The starting design is an antibody Fv set against a bacterial benzylsuccinate synthase activating enzyme. Its heavy chain (HC) does most of the gripping, covering a target loop and the short helix that follows, while its light chain (LC) rests against another helix.

Target sequence: MGKGFNLKISKNRCKGCGLCIEVCPQKTLKLSTMFNESGYHFVEISEDNCKGCKRCTIICPDTAIEIFLEEDVKHVDIKNETSK

Starting Fv: VH: DVQLQESGPSLVKPSQTLSLTCSVTGDSVSSKVWSWIRKFPGNRLEYMGYVDLNGGTNYNPSLKSRISITRDTSKNQYYLDLNSVTTEDTATYYCANGILEYWGQGTLVTVSA VL: DIVLTQSPATLSVTPGNSVSLSCRASQSTDFGIHWYQQKSHESPRLLIKAASTLNSGIPSRFSGSGSGTDFTLSINSVETEDFGMYFCQQSSPGHYTFGGGTKLEIK

The predicted pose of the binder on its target:
Amino acid sequence: MGKGFNLKISKNRCKGCGLCIEVCPQKTLKLSTMFNESGYHFVEISEDNCKGCKRCTIICPDTAIEIFLEEDVKHVDIKNETSK
Amino acid sequence: DVQLQESGPSLVKPSQTLSLTCSVTGDSVSSKVWSWIRKFPGNRLEYMGYVDLNGGTNYNPSLKSRISITRDTSKNQYYLDLNSVTTEDTATYYCANGILEYWGQGTLVTVSA
Amino acid sequence: DIVLTQSPATLSVTPGNSVSLSCRASQSTDFGIHWYQQKSHESPRLLIKAASTLNSGIPSRFSGSGSGTDFTLSINSVETEDFGMYFCQQSSPGHYTFGGGTKLEIK
């Protein structure tokens, strides 16, 4: 298990604009070929290489991306971070 | 290497629609967010809007009633239409990617009777 | 809209000297600001991303600093090719806005 950062994508909030893909220096994200409930291709994680810069979370016009430090989550994984 | 090139008329009459094309080479127009920006006489820059990977758009509110940004993936081009222009729309128009890292050369459009 | 105020409007410098250009935002920005250079008859060139990150291919004499609402572009030992216009830009929150520019000219 590597130490680092995890991204969580709220697929049904995402309208798949692609700004987060473009802003990511690690190219962590890609556009899915699948559609969400609103009929958009949503963004999904393509590589396990996130360095935690938060650019994707900040740029998202739909507030669809959350970032977590893996070390913080590892010790308290009984909570569902998506419920926040 | 990604290259962007604006094309279209250099002179447009008031009340007409300004229509510009951005030709993209070295990347697919469907793989990025693509922007239009303009620079007025006197060096003021204005972001106009973008078209996104799902074909959605986001426009500067000051232009929202007059602007349309579209794309044609088969030609690898995207477009700006600005309706009902006035002399105040005289500017150099640039195409760019969504985070403004790559810019075209710009094209001067003069709006004059 | 977030207003970006650049100062000074014009800055005259002898090549070899160092300069600092100011950009002040009307409210805090989520990425800080980005800096662009535009020489006569050229398109804008991205220099600095997110207040302080040097863009690929940009000489190390350029650097950015600042946070909150106050940002600075520094050019250490100005070279003759550095003369031109400099713009700051913010990309969040809201739609992108640009500063009014600083003209860097030879003294």

All structures and binding outcomes here are computational estimates, and none has been measured. Numbering runs sequentially along each chain, not by an antibody scheme. Binder residues are marked HC or LC, and unmarked residues belong to the target.

In CDR-H2, HC D52, HC L53 and HC N54 hold the loop around C17, and HC Y50 lies against L19. On the adjoining helix, E22 is surrounded by HC K32 and HC V33 of CDR-H1 and by HC N97, HC G98 and HC I99 of CDR-H3. In CDR-L1, LC D30 meets I58, and LC F31 covers R55, I58 and I59. Each step makes its swaps on the best design so far, the parent.

Step 1, HC L53→F + HC N54→L, is predicted to be strongly affinity-lowering. In the parent, HC L53 pairs its backbone with C17 and fits against G18 and L31, while HC N54 hydrogen-bonds to the backbones of K15, G16 and H41. The variant cannot be placed reliably. Leucine lacks the bonding amide and phenylalanine may crowd the loop, but the two effects cannot be separated.

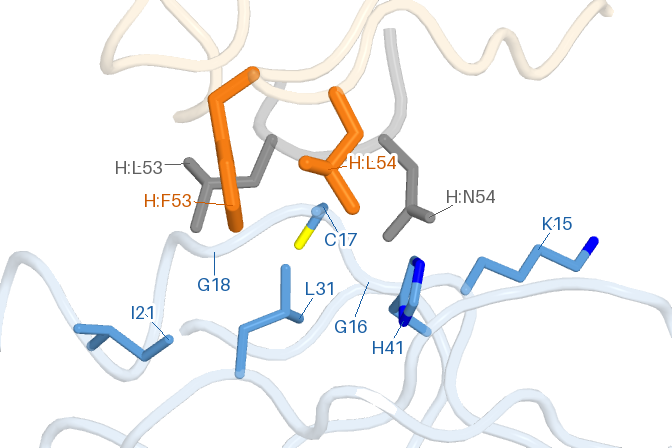
HC L53→F + HC N54→L near K15, G16, C17, L31 and H41, with old side chains gray, new ones orange and target residues blue. Dashes in these pictures mark polar contacts in a single prediction; a bond that most other predictions lack is treated as absent in the text.

Should LC T29→V be made, as in step 2, modelled recognition of the target improves. This CDR-L1 threonine has no steady contact, and valine only grazes I58. The larger changes lie nearby: LC D30 gains a salt bridge to K54, and in CDR-L2, LC A50 meets R55 and LC T53 hydrogen-bonds to it. LC F31 lets go of R55 and I59. Trading a hydroxyl for a methyl probably acts indirectly, by reseating the light chain. This variant becomes the parent.

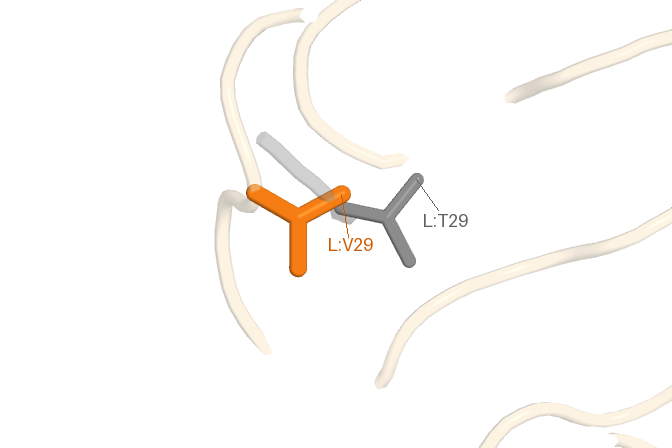
LC T29→V, with no target residue near enough to be drawn.

In step 3, HC V33→A + LC D30→I is expected to weaken binding greatly. HC V33 lies against G18 and L19, with a backbone hydrogen bond to E22, and LC D30 pairs with K54 beside I58. No dependable binding arrangement emerges after the swaps. Alanine offers less nonpolar surface and isoleucine removes a charge, so either or both may be responsible.

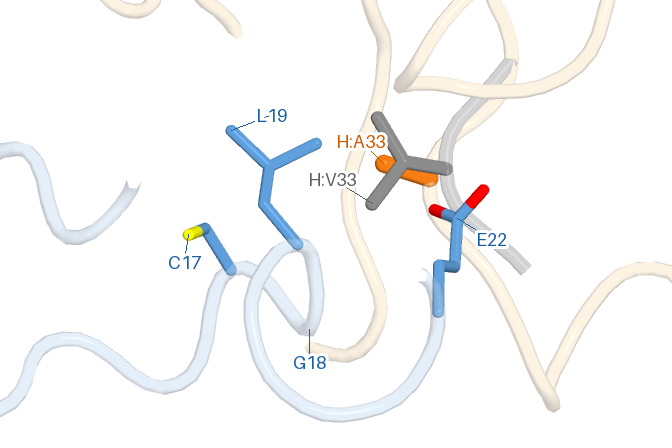
HC V33→A beside C17, G18, L19 and E22.

Relative to the parent, HC I99→D + LC G32→S in step 4 makes a far poorer predicted binder. HC I99 rests on E22 and V23, whereas LC G32 only brushes I58. The new complex is too uncertain to read. A carboxylate beside E22 would plausibly be repelled, though the serine may also contribute.

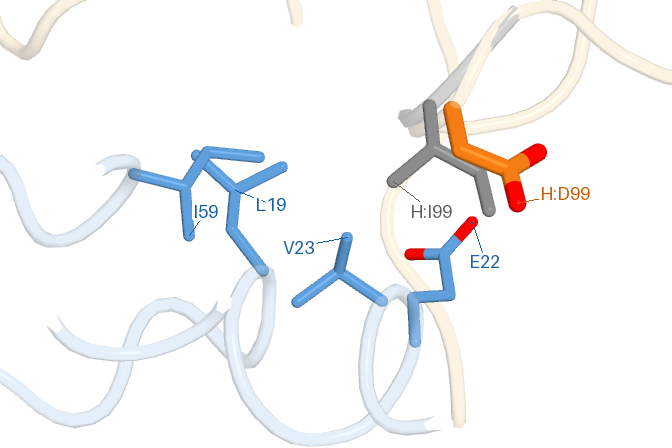
HC I99→D laid onto the parent's pose, with L19, E22, V23 and I59.

Step 5, HC N54→V, is computed to be affinity-lowering. Asparagine bonds to the backbones of K15, G16 and H41 and touches Y40. Valine merely skims K15, G16 and L31, and neighbouring HC L53 loses its own contact with L31. Exposed backbone favors polar partners, which likely explains why a hydrocarbon of similar size falls short.

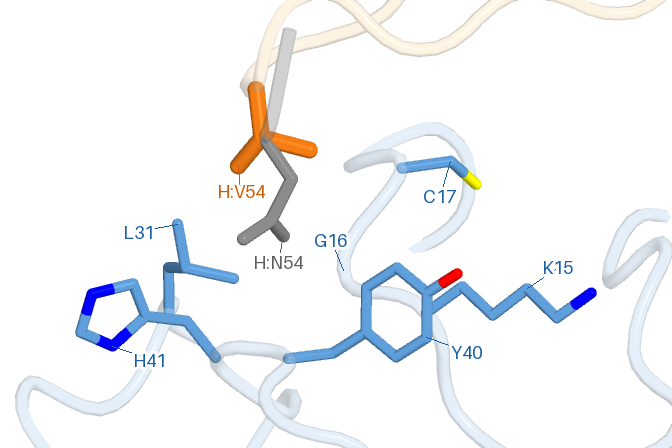
HC N54→V among K15, G16, L31, Y40 and H41.

With HC Y50→M + HC G98→A in step 6, predicted recognition deteriorates sharply. The parent's tyrosine covers L19, and its glycine makes a backbone hydrogen bond to E22. The variant has no trustworthy placement. Loss of the ring could matter, as could an added methyl where CDR-H3 closely approaches the helix.

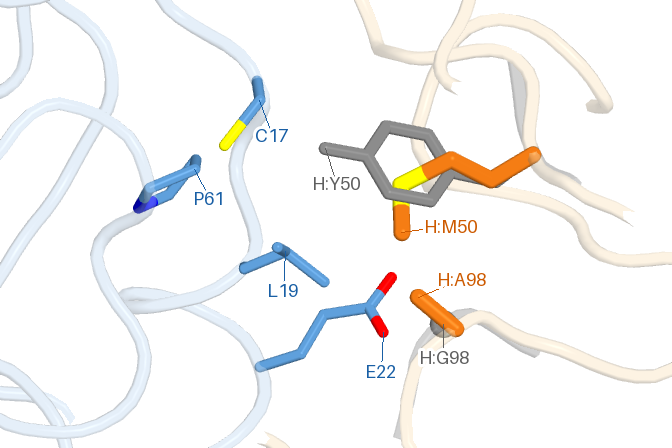
HC Y50→M + HC G98→A, with C17, L19, E22 and P61.

In step 7, LC D30→E is expected to leave binding about as it is. The longer acid still touches I58 but no longer bridges to K54, which suggests that this salt bridge is dispensable. The parent keeps its aspartate.

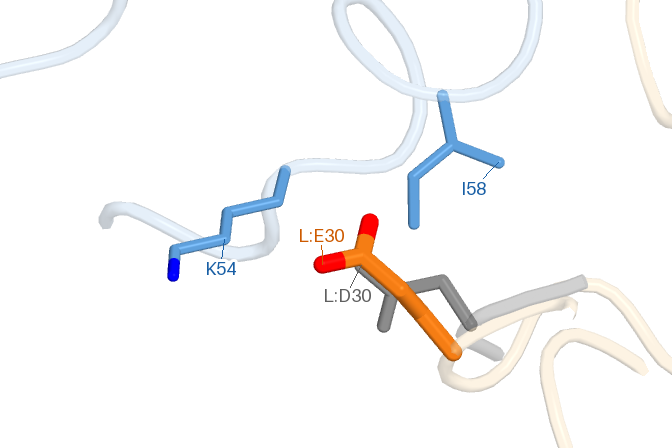
LC D30→E next to K54 and I58.

Compared with the parent, HC L53→N in step 8 gives a much poorer modelled binder. Leucine lies against C17, G18 and L31, and with asparagine the Fv finds no well-defined position. Asparagine could in principle keep the backbone bond to C17, so the loss points to a need for the nonpolar side chain.

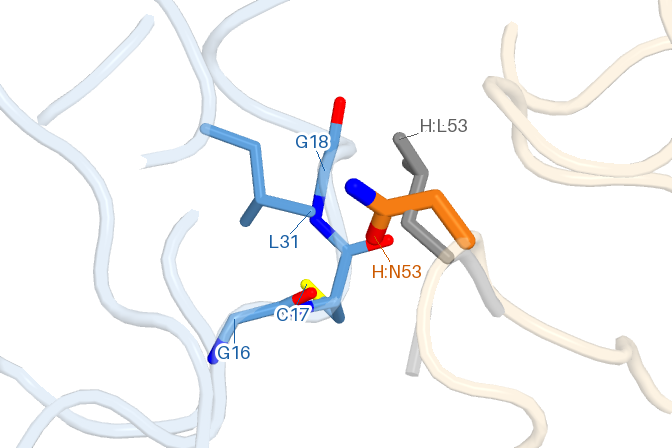
HC L53→N overlaid on the parent's pose, near G16, C17, G18 and L31.

Step 9, HC N97→L, is predicted to be strongly affinity-lowering. The parent's amide hydrogen-bonds to E22, which a leucine side chain cannot do. The variant's contacts are unresolved, but a reasonable inference is that an enclosed carboxylate is costly to leave without this partner.

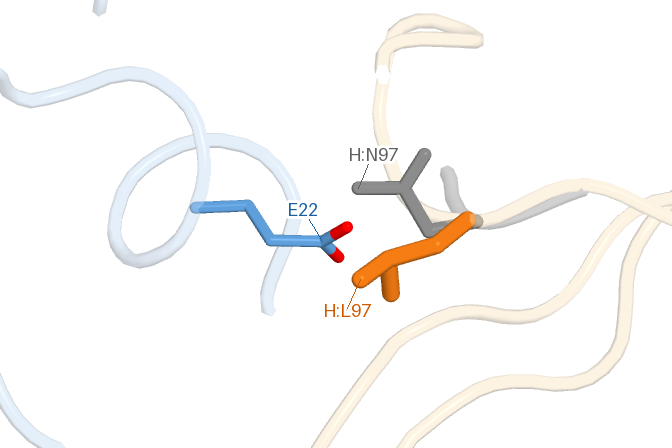
HC N97→L placed on the parent's pose, beside E22.

When HC N58→R + LC T53→E is made in step 10, computed recognition improves. HC N58 in CDR-H2 has no steady contact, whereas arginine reaches P61 and forms a salt bridge with D62. On the light chain, the hydrogen bond to R55 becomes a salt bridge. Each swap sets a charge opposite a complementary one, a plausible source of the gain, although neither is tested alone. Both pass into the parent.

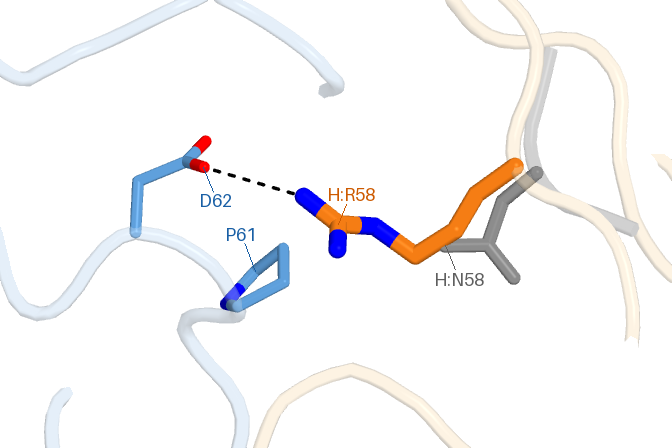
HC N58→R with P61 and D62.

In step 11, HC I99→Y is expected to weaken binding greatly. Isoleucine sits against E22 and V23. Tyrosine keeps V23, reaches I59 and makes a backbone hydrogen bond to E22, while HC N97 also settles against E22. These contacts do not explain so large a loss. LC K49 now lies near the like-charged R55, which may hint that the bulky ring shifts the fit unfavorably.

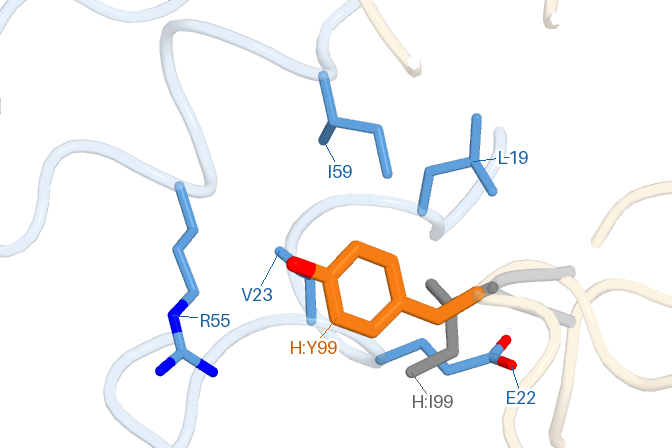
HC I99→Y amid L19, E22, V23, R55 and I59.

Relative to the parent, HC D52→E in step 12 makes a poorer predicted binder. Either acid touches C17, but HC N54 loses its contact with Y40. The extra methylene may disturb the seating of CDR-H2.

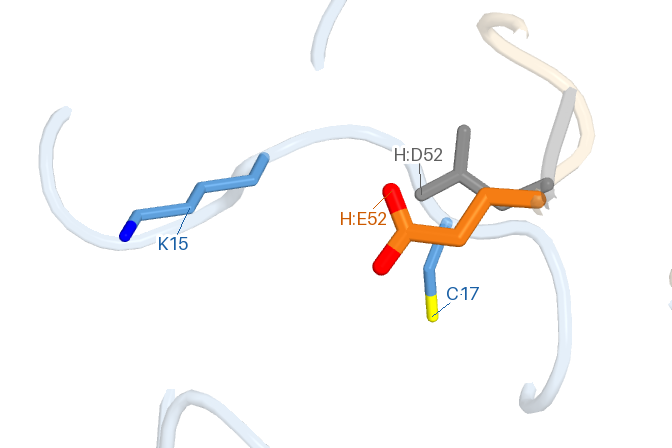
HC D52→E near K15 and C17.

Step 13, LC P93→Y, is computed to be affinity-enhancing. The CDR-L3 proline touches P61. Tyrosine instead lies against T63 and forms a backbone-to-backbone hydrogen bond with I58. Around it, LC G94 bonds to the backbone of I59, and LC S91 and LC Y96 close in on that residue. Proline has no backbone NH and restricts loop shape, so its removal may matter as much as the new ring. The swap is carried forward.

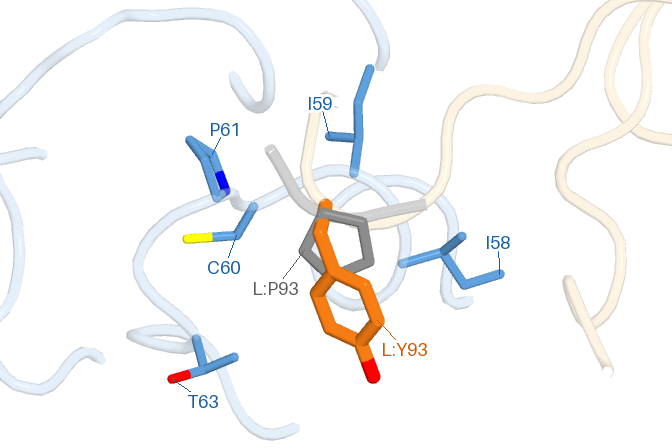
LC P93→Y alongside I58, I59, C60, P61 and T63.

Should HC V33→A + HC N54→R be made, as in step 14, modelled recognition deteriorates. Alanine gives up valine's hold on G18, L19 and E22, keeping only glancing contacts. Arginine leans on L31 and H41 without asparagine's hydrogen bonds, and HC L53 loses its backbone bond to C17. Both sites loosen, so neither swap alone can be blamed.

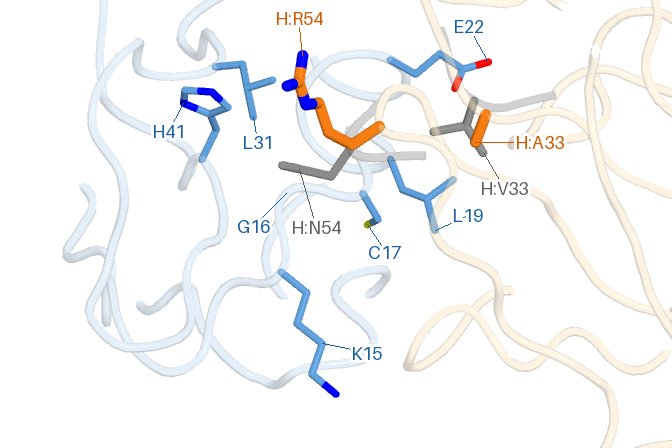
HC V33→A + HC N54→R, with K15, C17, L19, E22, L31 and H41.

In step 15, HC I99→R is expected to weaken binding severely. Isoleucine's fit against E22 and V23 gives way to a complex that cannot be modelled with confidence. A positive charge near E22 might look attractive, but together with the aspartate and tyrosine variants, this result suggests a site suited to a compact nonpolar group.

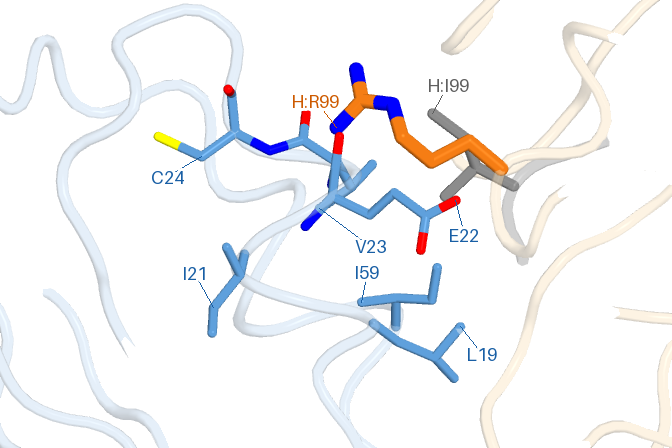
HC I99→R superposed on the parent's pose, near L19, E22, V23 and I59.

Step 16 repeats HC D52→E on the parent that now carries LC Y93, and gives a roughly equivalent predicted binder. The C17 contact persists, and HC N54 gains a close fit against G16. The contrast with step 12 suggests that a swap's cost depends on the rest of the interface. The aspartate stays.

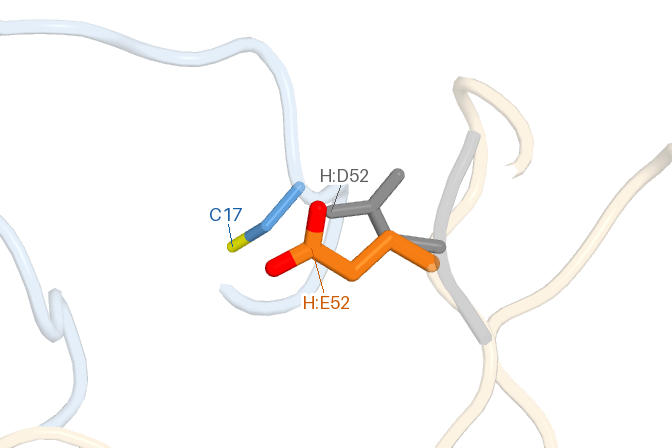
HC D52→E beside C17.

The best design is the one from step 13, which carries HC N58→R + LC T29→V + LC T53→E + LC P93→Y. It is predicted to bind far better than the start, with a confidently modelled interface.

Final Fv: VH: DVQLQESGPSLVKPSQTLSLTCSVTGDSVSSKVWSWIRKFPGNRLEYMGYVDLNGGTRYNPSLKSRISITRDTSKNQYYLDLNSVTTEDTATYYCANGILEYWGQGTLVTVSA VL: DIVLTQSPATLSVTPGNSVSLSCRASQSVDFGIHWYQQKSHESPRLLIKAASELNSGIPSRFSGSGSGTDFTLSINSVETEDFGMYFCQQSSYGHYTFGGGTKLEIK

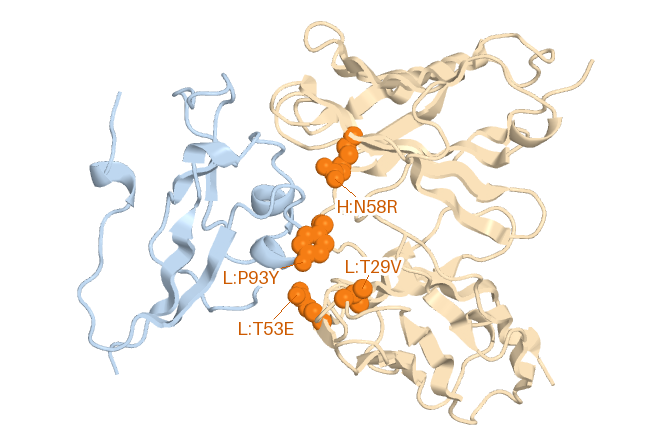
The whole final complex, with the target pale blue, the binder pale orange and the side chains that differ from the start as orange spheres.

For this target, the predictions favor keeping the heavy-chain core. The loop around C17 wants nonpolar leucine at HC 53 and a hydrogen-bonding amide at HC 54, with aspartate the safer choice at HC 52. The helix bearing E22 wants a polar partner at HC 97 and a compact aliphatic side chain at HC 99. HC V33, HC Y50 and HC G98 also seem worth keeping, though they are changed only in pairs of swaps.

The predicted gains lie around that core: valine at LC 29, tyrosine at LC 93 with CDR-L3 bonded to the backbones of I58 and I59, and an acid at LC 53 facing R55 together with arginine at HC 58. That arginine still touches P61 in the final model, although its bridge to D62 is no longer seen. The predictions argue against replacing the core amides with hydrocarbons, making HC 53 polar, or putting charge or aromatic bulk at HC 99.